Designing a minibinder against a DHH family phosphoesterase

The target is a DHH family phosphoesterase from Sulfoacidibacillus ferrooxidans.

Target sequence: FLMHDMHKAVARIQDAIVRKETVMIFGDYDVDGVSSVTILVKVLRKLGVDPLWRVPDRFCEGYGIRPQAVIDAKEQGVHLIITVDNGIAALEAADLARTSGIDLIVTDHHHIGHQLPDAYAL

Starting minibinder: NLIEFVFKFIIKFGKSNSNFAIKQSVNGPKGARMAKELIKLLINGSSKKKITKSFKKYLKFLSKNSKDSKKYVKKNLKFLLKILKFIEKELDV

Predicted starting complex, target first:
């Protein structure tokens, strides 16, 4: 399961790089989130795209990507959102991304025993 | 493939570095602002000295009310060094 989704995620990211699509990286503000956002920004820049990136305001937002973040991404012309270290419970955001024409890649490693979002790749 | 390698690295470090305590503290908008400034320093290639100083300040802020503050700061500075090494070796040229 994870191996199949990994290749799907990699292929989608490669396609976004070739087409010069606007990509957004949505992370978390803890140490893991800061590190993951940094690494993804640097790898995408090395490969020829300069992504947008965000971290949530934990005080005013719940865990995971919220529908408002998808709305904001659509307004900025984003076609691909990559979440790092969050997003497993983002059912509403995944549904909104799908209907908005935005592919969502979730890289959260806490999948066990939960209803999975309908995302492009998990 | 570099993208696949990066994803495997992120997932693997997420599992090994997942731990107790500080994720549950209430940090609010100030924590988010400090995290954003750290990301900017890291992606813009600031000096290791400046990055380490800012990261240490951030770790102390996140753990200021925790009895495990010293342990948290020590562990995450060690993690930062691994991240900087990975970036220098694989991503910076």

All structures and binding effects described here are computed predictions, not measurements.

The first variant makes the change K36P in the starting design, which is the initial template. Binder Lys36, in helix 2, lies against target Trp53 and Val55. The change is predicted to destabilize the complex severely. Proline touches the same residues, but binder Asn17 loses its hydrogen bond to target Asp32, and binder Asp92 its salt bridge to target Lys42. Proline lacks a backbone NH and probably distorts the helix.

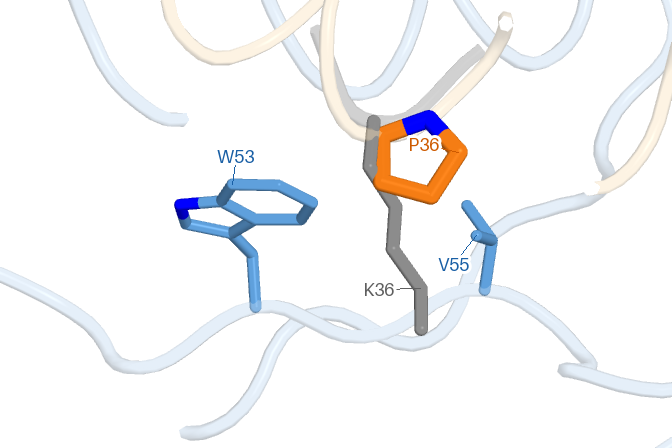
K36P beside target Trp53 and Val55, with the old side chain in gray, the new one in orange and target residues in blue. Only one of the repeated predictions is pictured each time, with dashes for its possible hydrogen bonds; the description keeps to bonds found in a majority of the models.

The next variant pairs I3V with L91Y. Binder Ile3, in helix 1, meets target Val10, Ile13 and Leu47, while Leu91, in helix 4, rests on target Ile39, Lys42 and Val43. Together the changes are predicted to destabilize the complex. Val3 no longer reaches Leu47, and Tyr91 sits against target Lys46 and Leu47 instead. Either a shorter or a bulkier side chain could spoil the fit on this largely hydrophobic surface.

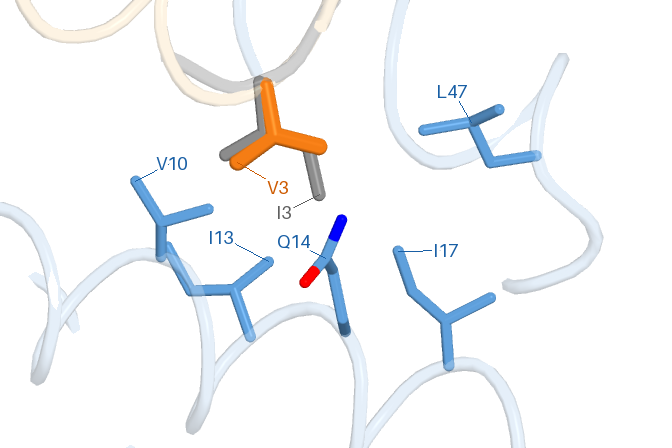
I3V with target Val10, Ile13, Gln14, Ile17 and Leu47.

L42N and I83Q alter binder Leu42 in helix 2, which contacts target Thr38, and Ile83 in helix 4, which contacts target Ser35. A large destabilization is predicted. The binder cannot be placed reliably, so its new contacts are unknown. Burying polar amides where aliphatic side chains sat is a plausible cost.

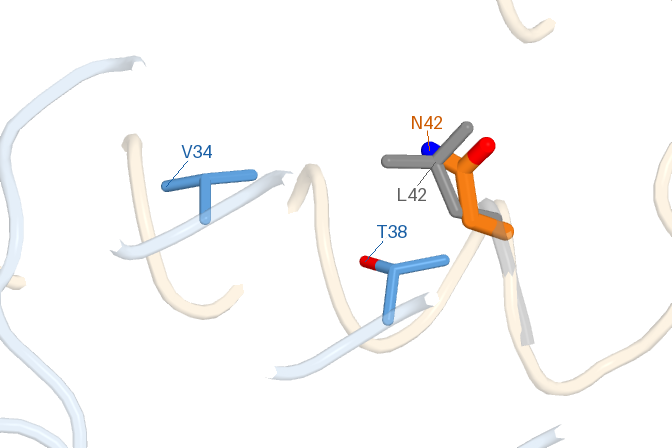
L42N with target Val34 and Thr38.

A35V and L38R both fall in binder helix 2, where Ala35 sits against target Tyr29 and Leu38 grazes target Val34. This variant is predicted to destabilize the complex greatly, and its binding position is uncertain. Valine may crowd Tyr29, or arginine may bring a charge into nonpolar surroundings.

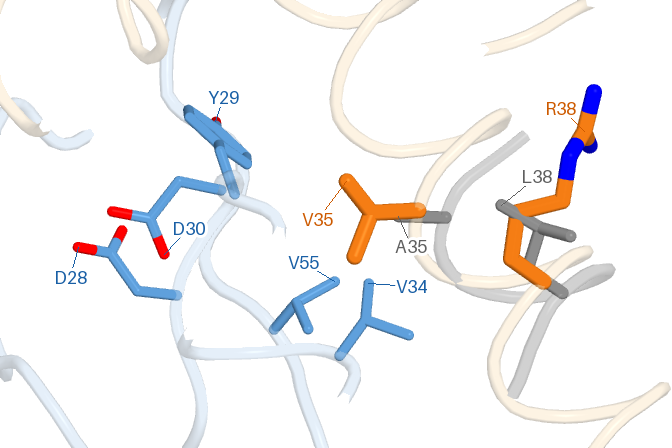
A35V and L38R with target Asp28, Tyr29, Asp30, Val34 and Val55.

Another variant combines A35T, at the binder alanine next to target Tyr29, with F79M, at a helix 4 residue resting on target Val31. The prediction is a less stable complex. Thr35 still meets Tyr29, but Met79 finds no consistent partner, and binder Phe55 also leaves Val31. Lost aromatic cover over Val31 may be responsible, as may the β-branched threonine, which suits a helix less well than alanine.

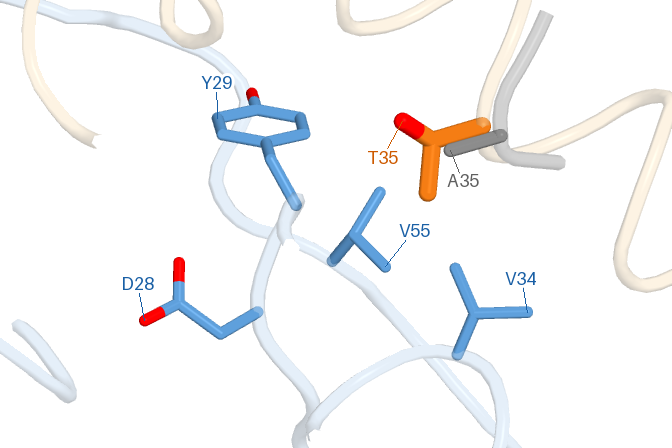
A35T with target Asp28, Tyr29, Val34 and Val55.

F13I replaces a phenylalanine in binder helix 1 that has no lasting contact with the target. The change is predicted to stabilize the complex, and this variant becomes the template. Ile13 only brushes target Asp32, Ser35 and Ile39. The smaller side chain may let the helix settle more comfortably, though such light contacts do not fully explain the gain.

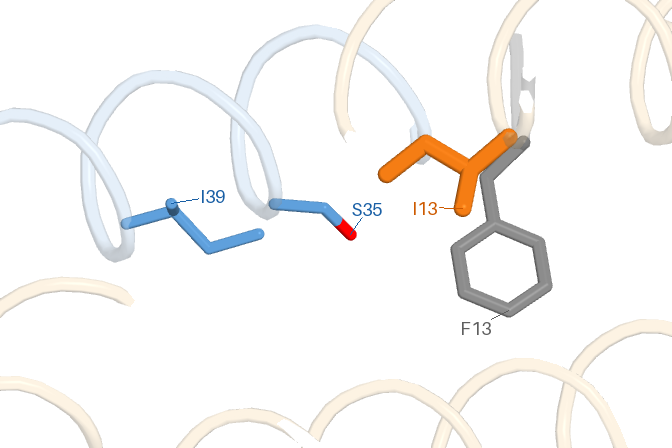
F13I with target Ser35 and Ile39.

A35S and L91V again alter binder Ala35, against target Tyr29, and Leu91, against target Ile39, Lys42 and Val43. Relative to the new template, the pair is predicted to destabilize the complex. Ser35 adds a hydrogen bond to the Tyr29 backbone, but Val91 rests only on target Lys46, and binder Ile10 loses target Ile39. The added bond apparently does not make up for the lost hydrophobic packing.

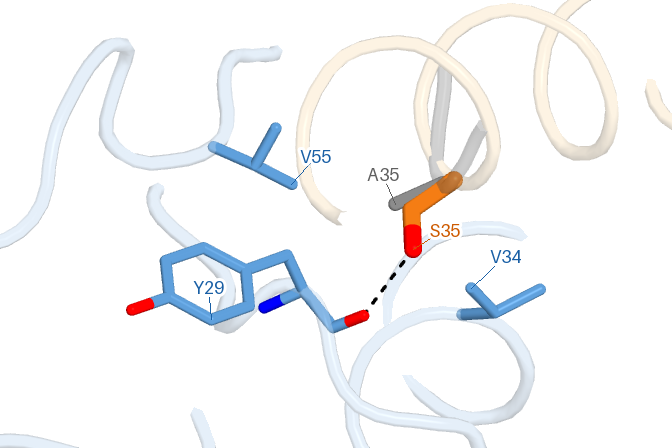
A35S with target Tyr29, Val34 and Val55.

V26L lengthens a binder loop residue that grazes target Tyr29. Predicted stability is about the same, and the template is kept. Leu26 skims target Phe59 instead, and the backbone of binder Gly14 gains a hydrogen bond to target His109. Trading one marginal contact for another seems to matter little.

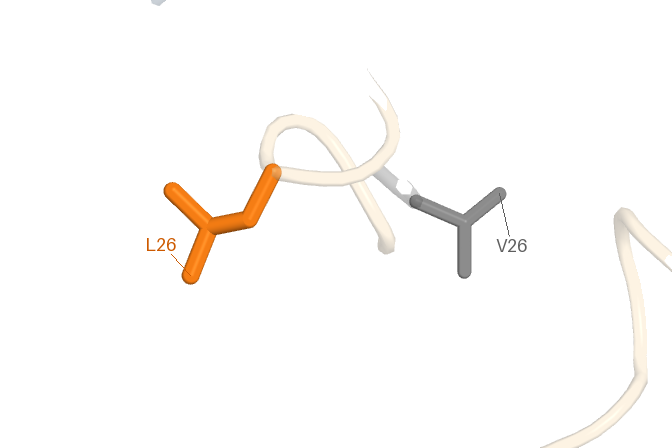
V26L, with the old binder laid onto the new pose and no target residue close enough to draw.

K8M comes together with Y58R. Binder Lys8, in helix 1, lightly contacts target Met3 and Met6, and Tyr58, in helix 3, hydrogen bonds to the backbone of target Tyr29. The variant is predicted to destabilize the complex sharply. Arg58 keeps that bond and Met8 still brushes Met6, while binder Ile10 loses target Ile39. These small differences hardly explain the drop, though the tyrosine ring may provide support that a flexible, charged side chain cannot.

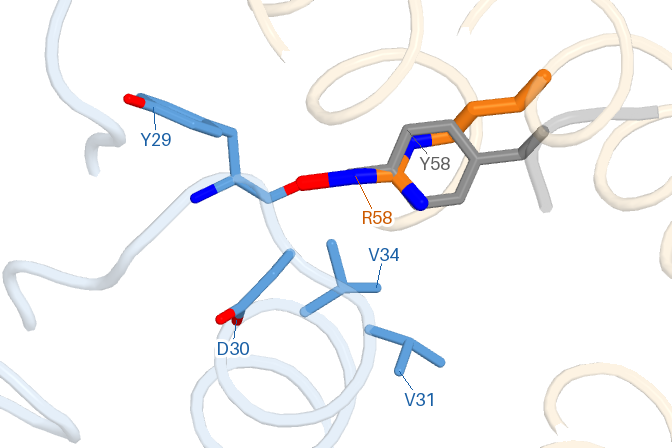
Y58R with target Tyr29, Asp30, Val31 and Val34.

G14R and G28F give side chains to two binder glycines. Gly14, in helix 1, just reaches target Asp32 and His109, and Gly28, at the start of helix 2, just reaches target Tyr29, Asp57 and Phe59. The changes are predicted to stabilize the complex, and both enter the template. Arg14 hydrogen bonds to the side chain and backbone of target Thr107, while Phe28 only grazes target Arg58. A long, positive hydrogen bond donor should suit the aspartate-rich loops around Thr107, although this variant alone cannot separate the two changes.

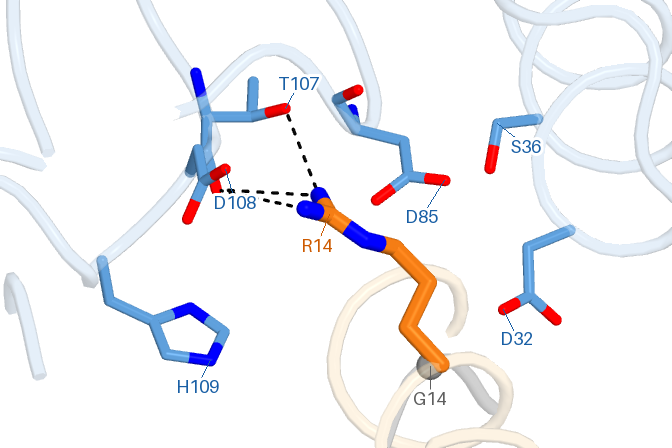
G14R with target Asp32, Ser36, Asp85, Thr107, Asp108 and His109.

The following variant carries E4I and L91D. Binder Glu4, in helix 1, lies on target Met6, and Leu91 on target Ile39, Lys42 and Val43. Destabilization of the complex is predicted. The binder shifts, Ile4 meets target Val10, and Asp91 makes only glancing contact with target Lys46. Binder Arg14 loses its bond to the target Thr107 backbone, and binder Asn17 its bond to target Asp32. As with tyrosine and valine, position 91 leaves its hydrophobic site, which suggests that leucine fits there particularly well.

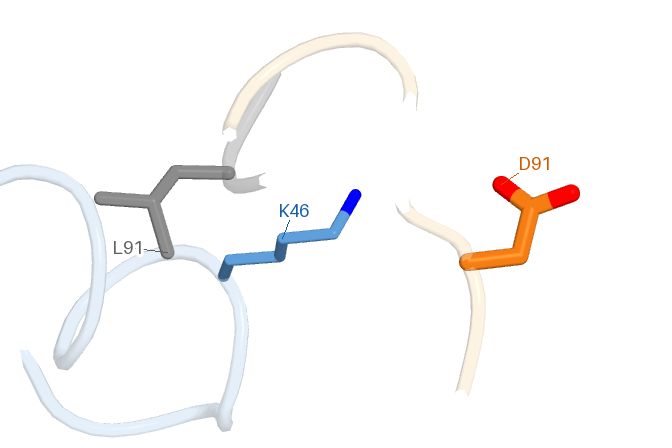
L91D near target Lys46, with the old binder laid onto the new pose.

F28E puts an acid in place of binder Phe28, which grazes target Arg58. The change is predicted to leave stability essentially unchanged and is not kept. Glu28 forms no persistent contact, even with the opposite charge nearby. Since the ring is dispensable here, the earlier gain probably owes more to Arg14.

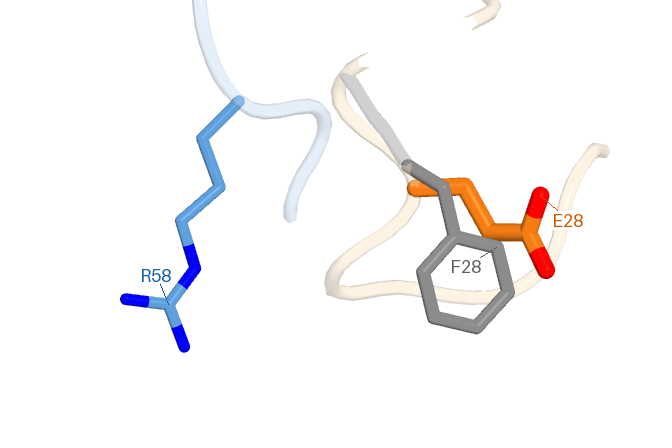
F28E with target Arg58.

G31H enlarges a glycine in binder helix 2 that lightly touches target Tyr29. The complex is predicted to be about as stable as before, so the template stands. His31 lies against Tyr29, and binder Phe86 regains contact with target Ile39. However, binder Arg14 loses its bond to the target Thr107 backbone, and binder Ile43 leaves target Arg45. The gains and losses may cancel.

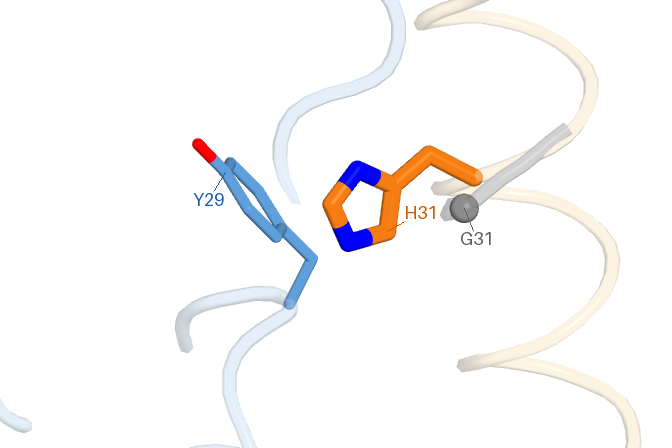
G31H with target Tyr29.

L42N returns, now with Y58L. Binder Leu42 contacts target Thr38, and Tyr58 hydrogen bonds to the backbone of target Tyr29 and Asp30. The pair is predicted to destabilize the complex heavily. Neither new residue holds a contact, the binder moves, and its Ala35 leaves Tyr29 for target Trp53. Leucine cannot make the tyrosine's side-chain hydrogen bonds, and asparagine is a poor stand-in for a nonpolar residue. Both positions also appear in earlier variants with large predicted losses, so either could be the cause.

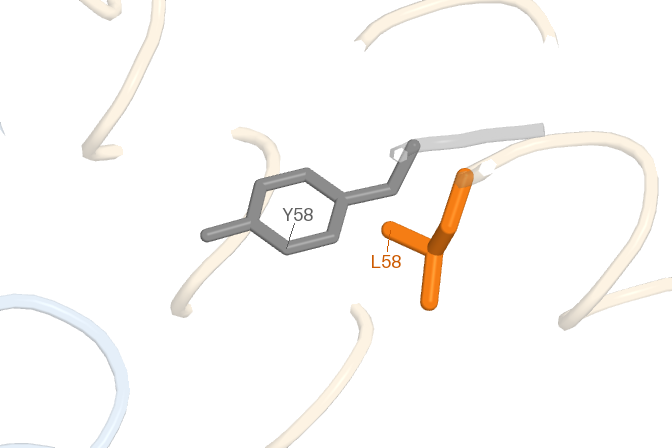
Y58L, with the old binder laid onto the new pose and no target residue near enough to show.

A32N and K40N introduce asparagines into binder helix 2. Ala32 skims target Tyr29, Val55 and Pro56, and Lys40 rests on target Trp53. No appreciable change in stability is predicted, and the template stays. Asn32 hydrogen bonds to the Pro56 backbone and Asn40 still meets Trp53. Binder Arg14 gains a bond to the target Asp85 backbone, while binder Ile43 trades target Arg45 for Lys42. The new hydrogen bonds may do little more than replace bonds to water.

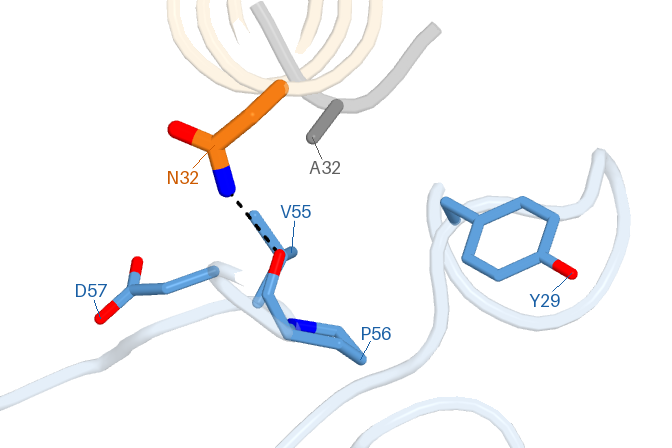
A32N with target Tyr29, Val55, Pro56 and Asp57.

P29K and K36R also lie in binder helix 2. Pro29 has no regular partner in the template, and Lys36 lies against target Trp53 and Val55. This variant is predicted to stabilize the complex and becomes the template. Lys29 rests on target Asp57 and forms a backbone-to-backbone hydrogen bond with it. Arg36 keeps the lysine's contacts, adding a hydrogen bond to the Val55 backbone and a salt bridge to Asp57. Removing proline frees a backbone NH, and arginine offers more hydrogen bond donors than lysine, so both changes may help hold this target loop.

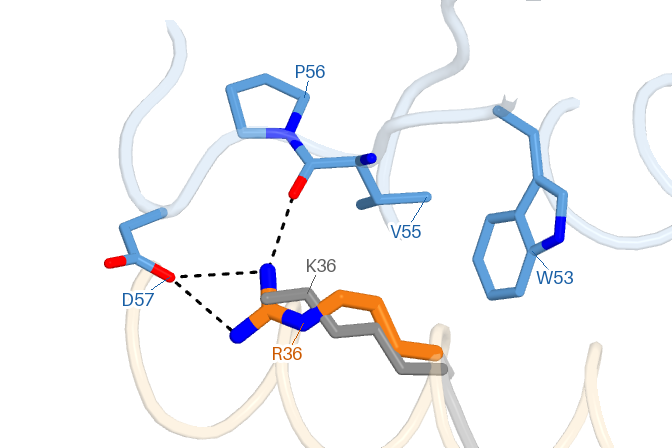
K36R with target Trp53, Val55, Pro56 and Asp57.

This template is the best design overall, carrying F13I, G14R, G28F, P29K and K36R. Its interface is modelled with confidence, and its complex is predicted to be far more stable than that of the starting design.

Final minibinder: NLIEFVFKFIIKIRKSNSNFAIKQSVNFKKGARMARELIKLLINGSSKKKITKSFKKYLKFLSKNSKDSKKYVKKNLKFLLKILKFIEKELDV

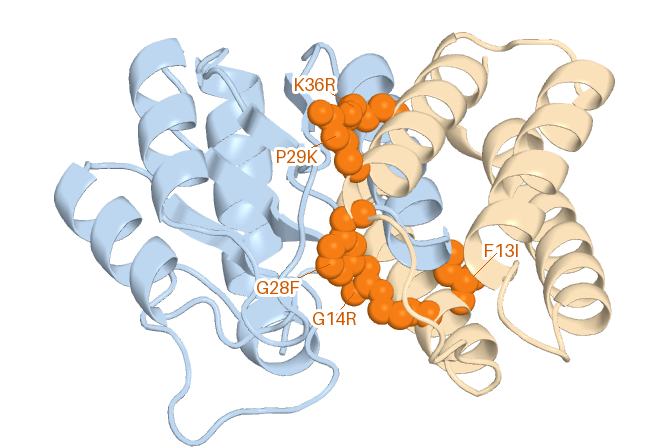
The whole final complex, with the target in pale blue, the binder in pale orange and side chains that differ from the start as orange spheres.

The predictions favor a binder that covers the target's helices with well-fitted hydrophobic side chains. Binder Ile3, Val6, Phe7, Ile10 and Leu91 cover the surface that includes target Ile13, Ile39, Leu40, Val43 and Leu47. Binder Ile39, Leu42 and Ile43 cover target Val34, Thr38 and Trp53, while Phe79 and Ile83 meet target Val31 and Ser35. Near target Tyr29, the favored binder residues are a small alanine at 35 and a tyrosine at 58, which both packs and hydrogen bonds to the target backbone.

At the acidic loops, the predictions favor long, positive donors. In the final model, binder Arg14 bonds to target Ser36 and Thr107 and pairs with Asp108, while binder Arg36 and the backbone of Lys29 engage target Asp57. Binder positions 26, 28, 31, 32 and 40 tolerate the substitutions tried. The predictions disfavor proline at 36, polar or charged residues at the hydrophobic contacts, and replacement of Ala35, Tyr58 or Leu91, although all of these except the proline are tested only alongside another change.